Designing a minibinder for a DUF427 domain-containing protein

How can helices cover a surface where greasy side chains lie among charges and exposed backbone groups? Burying the greasy parts is favourable, but polar groups that lose water need new partners. The strands and loops of this site on the DUF427 domain-containing protein from Algihabitans albus pose that problem for a 75-residue minibinder.

Target sequence: MAETKQKPRIDVVDLSETLEVLFNGEIITRSSRAKVLFEGSLPARYYVPASDVRLELLRPTATKTHCPWKGEANYFSIEVGGKVAEDAVWSYRNPIPEMTKIAGLLSFYPERVDKLHLV

Starting binder: DEEDIEDYEFILKKMKEFEELFEENGNYSYILIRMMRKLLKSNDPDDRKQLRKLFEIFKRRVKDYREEQRRKREQ

Predicted complex (target, then binder):
Amino acid sequence: MAETKQKPRIDVVDLSETLEVLFNGEIITRSSRAKVLFEGSLPARYYVPASDVRLELLRPTATKTHCPWKGEANYFSIEVGGKVAEDAVWSYRNPIPEMTKIAGLLSFYPERVDKLHLV
Amino acid sequence: DEEDIEDYEFILKKMKEFEELFEENGNYSYILIRMMRKLLKSNDPDDRKQLRKLFEIFKRRVKDYREEQRRKREQ
């Protein structure tokens, strides 16, 4: 019988403010439907519906990561005017059942964009 | 009412303690503190219920942060 590892508590709550992400002079998203995910000792992460993101500026990449508590993440770069933010965006398209509330939402690394802030 | 005032002061005291730890980890719980401060200004019963829920999340994150720091010192 395999020993079961203690998984971190993950909390997802709705954000009342609007999340805005900027890169190379363009608004990549301005969403009033963001969620905030809290997981253990990790930084808080914002997730927004894909329909609130300028998807024409995103380029899928081959990068994938796996989280046993969320599933497989697929990545996108942001391209604006010849500048590229490599793998700045991720999404859990088919998360584990407990995480369906973030399925298909997009999240951003704040350090890979010009600004990530609440308005 | 005095019970409401004491809850407010207790939550605010705990938030200040965490803000002192926050300096090294700006992304760790800044948004959570911001959300809680906004709700602390409301007398709406649904907002007060949400505030207590967020406070439970806040306490867990403080505990997790402190355990992580302790593990780092023991290495």

All structures here are computed, and the binding verdicts are estimated from them rather than measured. Each trial mutates the running best, initially the starting binder. Residues belong to the binder unless identified as the target's.

Q: Is K38->Y/R60->V/R61->Q/D64->N an improvement over the running best?

A: No, it is predicted to be a large step backward, with no reliable binding pose. K38 and R60 originally form salt bridges with target E17 and D11. Neutral replacements cannot, which may contribute, though no single mutation can be blamed.

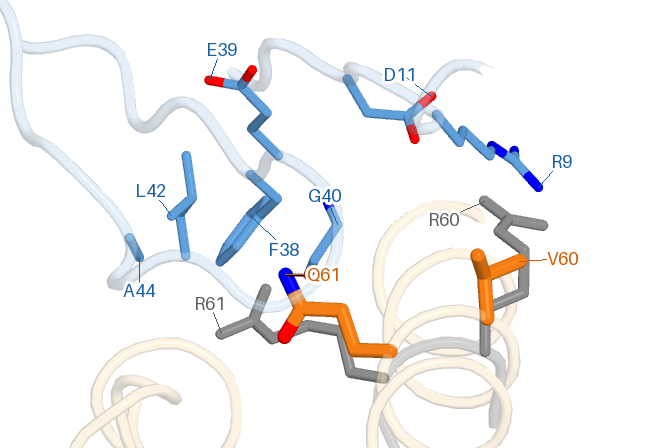
R61->Q and R60->V near target R9, D11 and F38, with old side chains gray, new ones orange and target residues blue. Only one of the repeated predictions is pictured each time, with dashes for its possible hydrogen bonds; the text follows the consensus of the predictions, so the two can differ.

Q: What happens to affinity when Y28->R/M35->W/R60->M/D64->Q is introduced?

A: Predicted affinity falls sharply, and the binder's placement becomes uncertain. Tryptophan may be too bulky where M35 meets target V13, and methionine cannot reproduce R60's charge pairing with target D11.

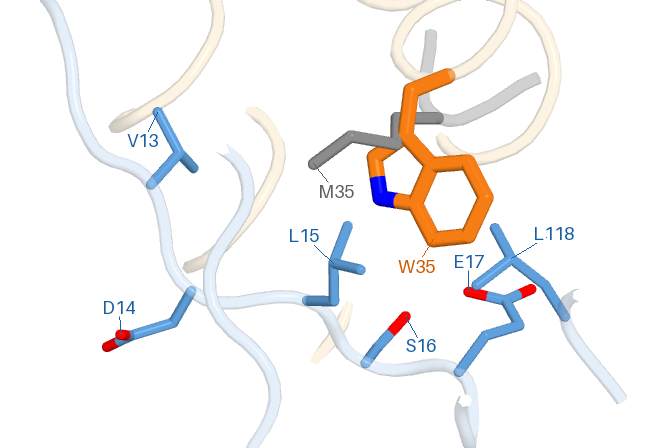
M35->W beside target V13, L15 and E17.

Q: How does R61->N affect the thermodynamic favourability of binding?

A: It goes down in the model. R61, on helix 3, lies against target F38 and hydrogen-bonds to the backbone of target G40 and L42. Asparagine only grazes target G40, and D64 loses its contact there, suggesting that position 61 needs reach.

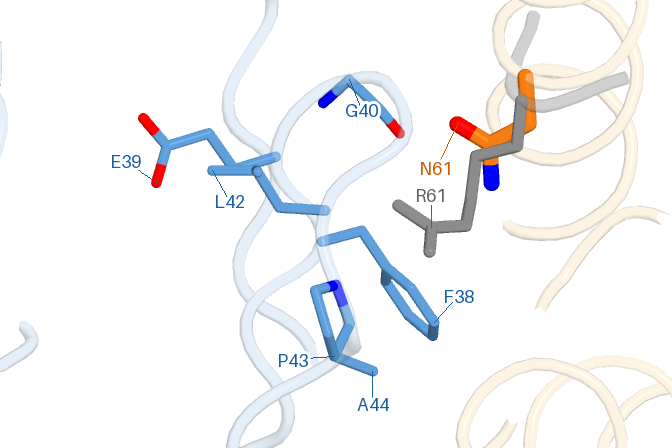
R61->N near target F38, G40 and L42.

Q: How would you characterise the impact of I57->A on the bound state?

A: The modelled bound state is greatly destabilised, leaving no dependable pose. I57, on helix 3, rests against target strand residues D11 and F38. Alanine is probably too small to fill that space.

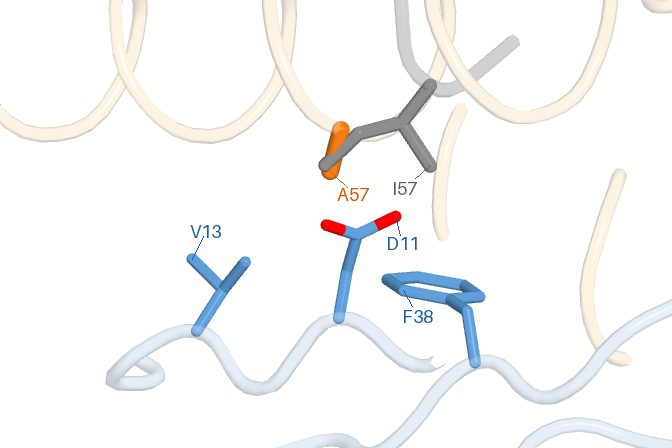
I57->A beside target D11, V13 and F38.

Q: Would E2->P/Y28->H/I31->L/I57->V make the binder better?

A: Probably not; predicted binding looks about unchanged. Position 28 trades target G40 and S41 for target P43 and A44. L31 makes only glancing contacts where I31 sits against target L15, F38 and Y46, and V57 loses target F38. D64 gains a salt bridge to target R9 while R34 loses one to target E17. These changes may cancel, and the starting binder stays.

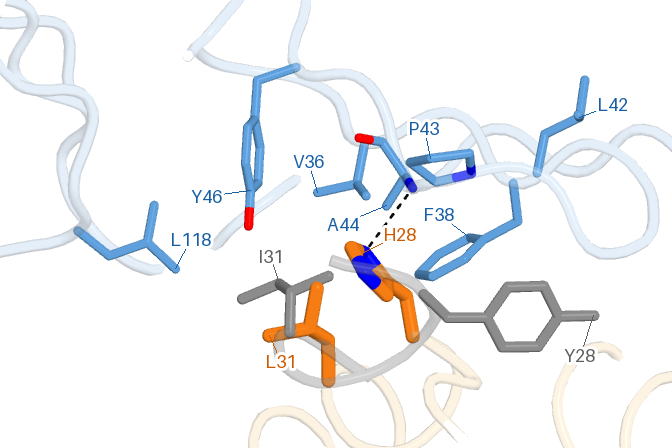
I31->L and Y28->H near target F38, P43, A44 and Y46.

Q: How does Y28->F/M35->R/K38->I/R60->K fare compared with the running best?

A: It is predicted to fare far worse, with no convincing docked arrangement. Possible causes include placing a charge where M35 touches the target's nonpolar V13, and removing K38's polar links to target S16 and E17.

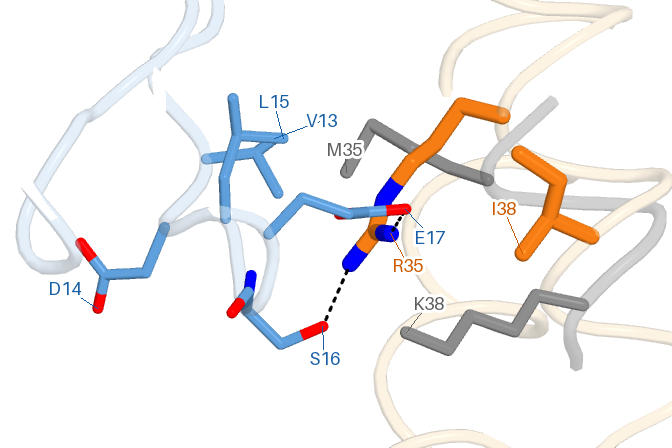
M35->R and K38->I near target V13, S16 and E17.

Q: Is E2->P/I31->L/L32->T/R61->Y an improvement over the running best?

A: Yes, a large predicted improvement, and all four mutations are carried forward. The binder shifts. On helix 2, position 31 keeps target Y46 but exchanges target L15 and F38 for target L116, H117 and L118. T32 retains leucine's contact with target F38 and adds hydrogen bonds to target Y46, while Y28 now reaches target Y46 and P110.

Y61 spreads over target F38, G40, S41 and L42, keeping arginine's hydrogen bond to the target's L42 backbone. P2 has no steady contact. Combining packing with hydrogen bonding plausibly suits this mixed surface, but the credit belongs to the set.

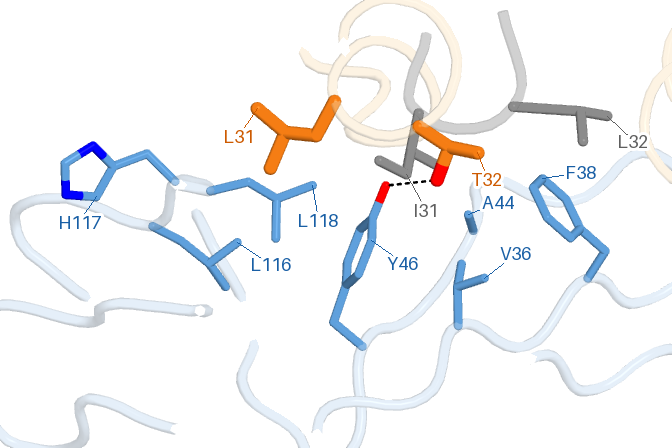
I31->L and L32->T among target F38, Y46, L116 and L118.

Q: What happens to affinity when Y28->H is introduced?

A: Computed affinity falls steeply. Like tyrosine, histidine touches target P110 and L116 and bonds through its backbone to target Y46. K53 loses contact with target V13, but the local contacts do not explain the drop.

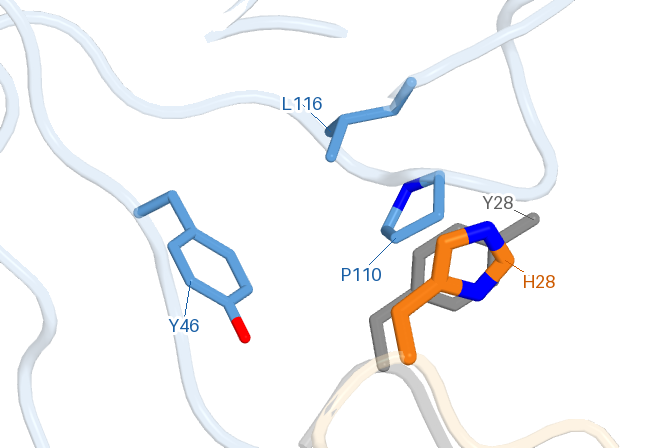
Y28->H beside target Y46, P110 and L116.

Q: How is the favourability of binding affected by Y28->F?

A: It is predicted to go down greatly. The pose shifts, the ring leaves target P110 and L116 for target F38, and S29 loses its hydrogen bond to the target's A44 backbone. Only a hydroxyl is removed, so it may favour the earlier pose, although it has no evident hydrogen-bond partner on the target.

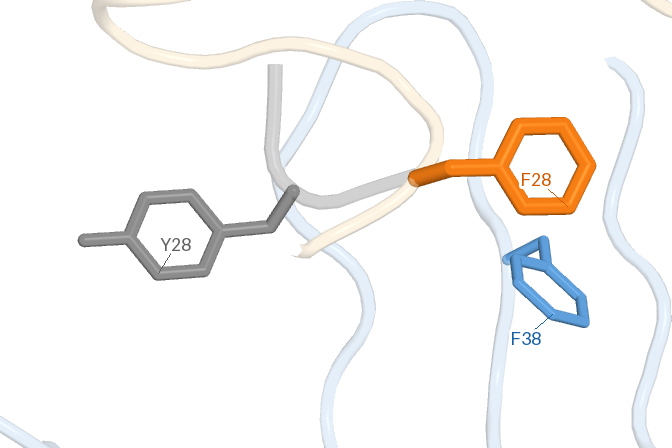
Y28->F near target F38, with the old binder laid onto the new pose.

Q: What is the impact of L31->A on the bound state?

A: The computed bound state is strongly destabilised, and no trustworthy pose emerges. L31 nestles among target Y46, L116, H117 and L118, a largely nonpolar patch that a methyl group probably cannot cover.

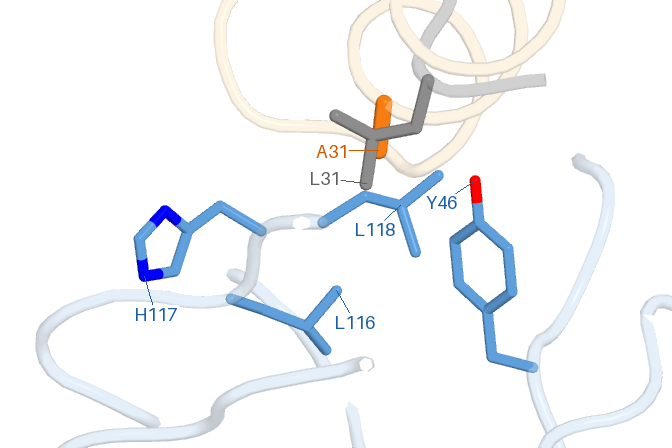
L31->A among target Y46, L116, H117 and L118.

Q: Would Y28->L/S29->A/R60->H/D64->E make the binder better?

A: Probably not; it looks far worse in the model. The binder shifts, moving position 28 from target P110 and L116 to target F38, S41 and A44. Also gone are S29's hydrogen bond to target A44, R60's salt bridge with target D11 and D64's contact with target S41. Any of these could matter.

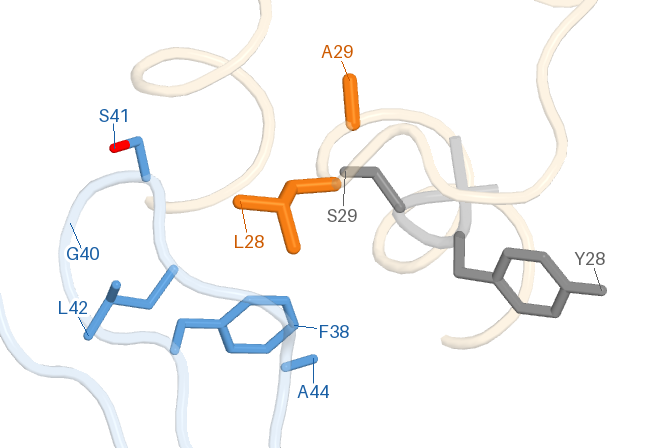
Y28->L and S29->A near target F38, S41 and A44, with the old binder laid onto the new pose.

Q: How does K53->E fare against the target?

A: It fares better in the prediction and becomes the running best. Both side chains touch target V13 from helix 3, and glutamate forms no salt bridge. Elsewhere, M35 gains contact with target S16 and D64 with target G40, so the charge reversal may act indirectly.

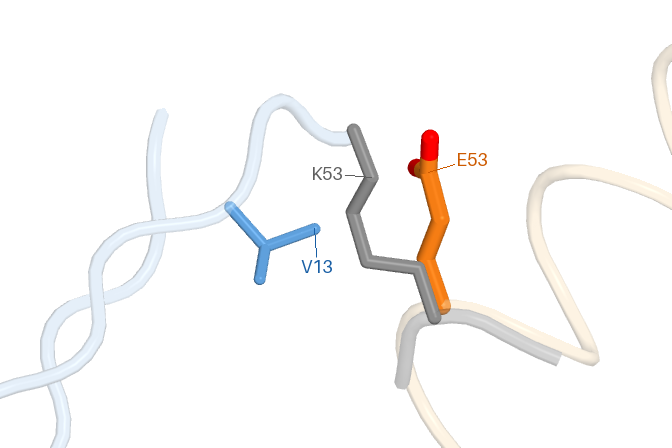
K53->E beside target V13.

Q: Is S29->P an improvement over the running best?

A: No, it is a large predicted step backward, and the binder cannot be placed reliably. Proline lacks the hydroxyl and backbone NH that make serine a hydrogen-bond donor. It probably breaks the link to the target's A44 backbone and may distort helix 2.

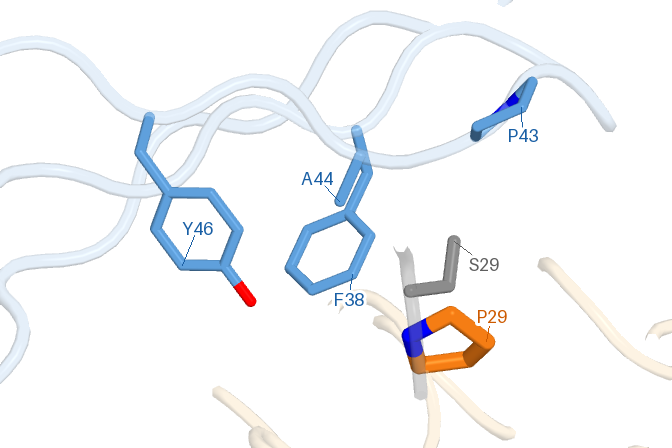
S29->P near target P43, A44 and Y46.

Q: What happens to affinity with I57->V?

A: Predicted affinity rises, and the mutation is kept. Valine touches target D11, V13 and F38 just as isoleucine does, while M35 loses target S16, so the contacts offer no clear explanation. A slightly smaller branched residue may fit this pose better, whereas alanine, tried in the starting binder, presumably removes too much.

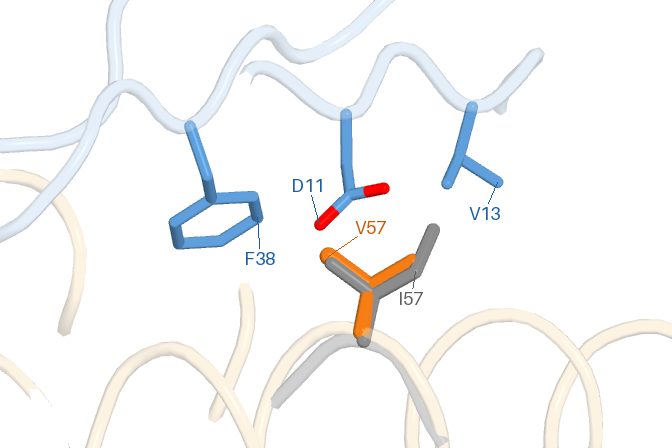
I57->V beside target D11, V13 and F38.

Q: How does R73->K affect the favourability of binding?

A: It goes down in the prediction. Neither residue steadily touches the target from this end of helix 3. E53 settles against target V13 and Y61 loses a hydrogen bond to the target's S41 backbone, but the connection to the mutation is unclear.

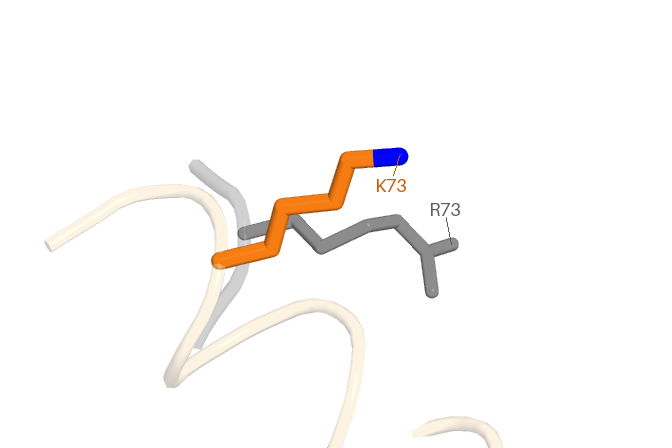
R73->K, with no target residue close enough to draw.

Q: How would you characterise the effect of Y28->F/L31->M/E53->L/Y61->I on the bound state?

A: The modelled complex is heavily destabilised, with no credible pose. Methionine may fit the patch around target L116 less well than leucine, and isoleucine lacks Y61's reach along the target's G40 to L42 loop. Y28->F is already damaging alone in an earlier design, so the others' shares are unknown.

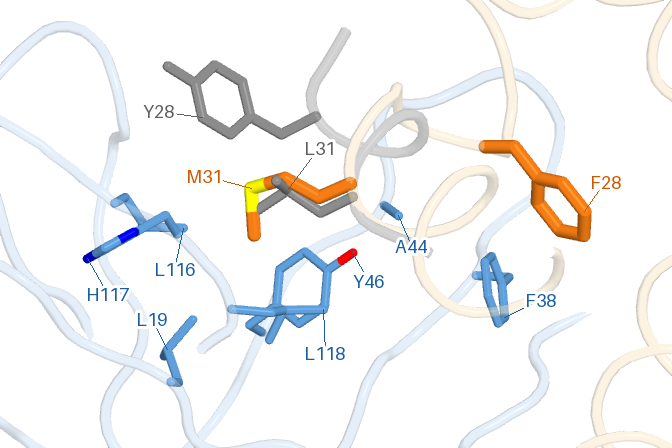
L31->M and Y28->F near target F38, Y46, L116 and L118.

Q: Would E6->D make the binder better?

A: Probably not; predicted binding looks far worse. Neither residue has a steady target contact from helix 1, yet Q50 loses its bond to the target's S16 backbone, and Y61 and D64 lose interactions with target S41. Aspartate favours helices less than glutamate does, so an indirect structural effect is possible.

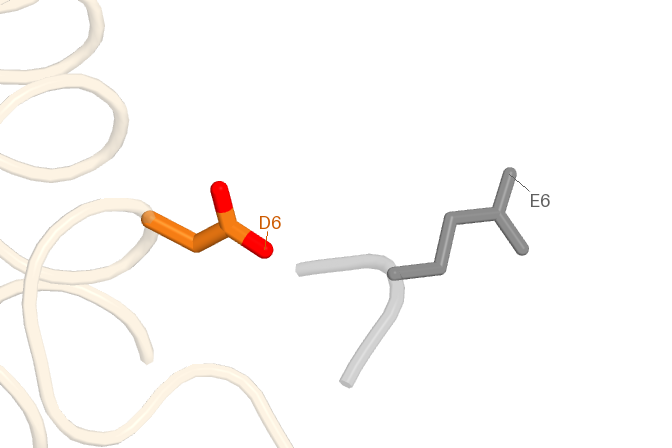
E6->D, with the old binder laid onto the new pose and no target residue near enough to draw.

Q: How does I11->V/Y28->L/R60->H/K72->R compare with the running best?

A: It is expected to fare far worse. L28 keeps none of tyrosine's steady contacts with target Y46, P110 and L116. H60 replaces a like-charge encounter with target R9 by a hydrogen bond, but gives up the salt bridge to target D11. S29, Q50 and Y61 also lose hydrogen bonds. Positions 11 and 72 stay off the interface, though indirect effects remain possible.

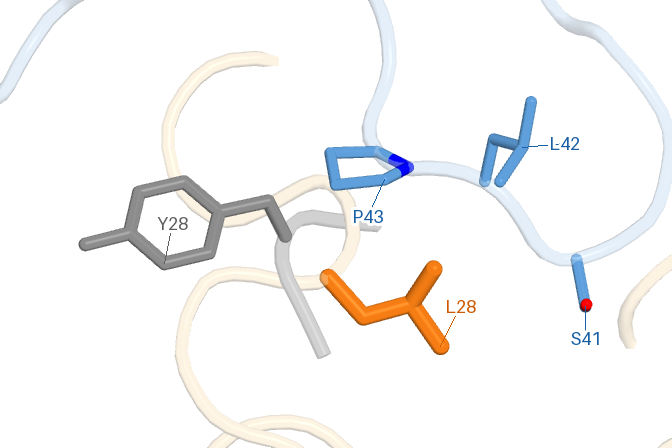
Y28->L near target S41, L42 and P43, with the old binder laid onto the new pose.

Q: Is M35->V/K38->H/V57->Y/Y61->W an improvement over the running best?

A: No, the prediction is a large step backward, without a well-defined pose. Valine shortens M35's reach toward target L15, E17 and L118, and histidine probably forfeits K38's salt bridge with target E17. Bulkier residues at 57 and 61 may also crowd target F38.

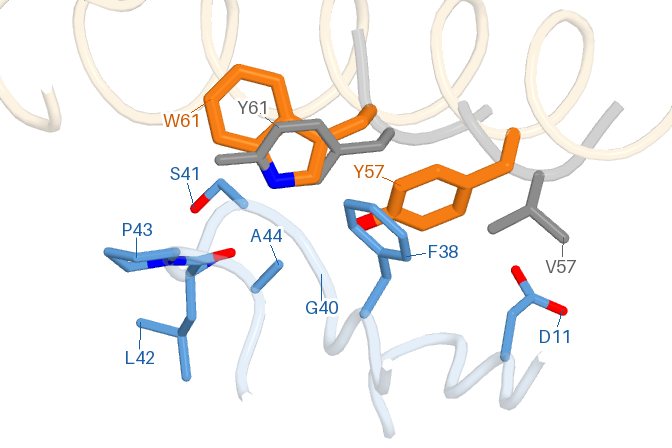
V57->Y and Y61->W near target D11, F38 and L42, with the variant laid onto the earlier design's pose.

The overall best design carries E2->P/I31->L/L32->T/K53->E/I57->V/R61->Y. It is predicted to bind far better than the start, with a confidently modelled interface.

Final binder: DPEDIEDYEFILKKMKEFEELFEENGNYSYLTIRMMRKLLKSNDPDDRKQLRELFEVFKRYVKDYREEQRRKREQ

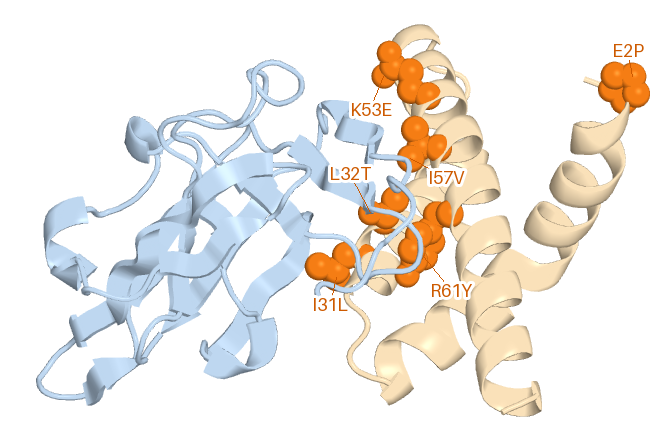
The whole final complex, with the target pale blue, the binder pale orange and side chains that differ from the start as orange spheres.

On helix 2, the predictions favour tyrosine at 28 against target P110 and L116, serine at 29 bonding to the target's A44 backbone, and leucine at 31 covering target Y46 and L116 to L118. The favoured design also has a small polar threonine at 32 bonding to target Y46, a long nonpolar methionine at 35 and a positive lysine at 38 beside target E17, though none of these three is tested alone.

On helix 3, they favour glutamate over lysine at 53, a compact branched valine at 57, and a side chain at 61 that, like tyrosine, spans target F38 and the adjoining loop while hydrogen-bonding to its backbone. R60 pairs with target D11, but its separate value is unknown.

The predictions argue against alanine at 31 or 57, proline at 29, asparagine at 61, and histidine or phenylalanine at 28. Even conservative mutations away from the target, such as E6->D and R73->K, can weaken modelled binding and should not be assumed harmless.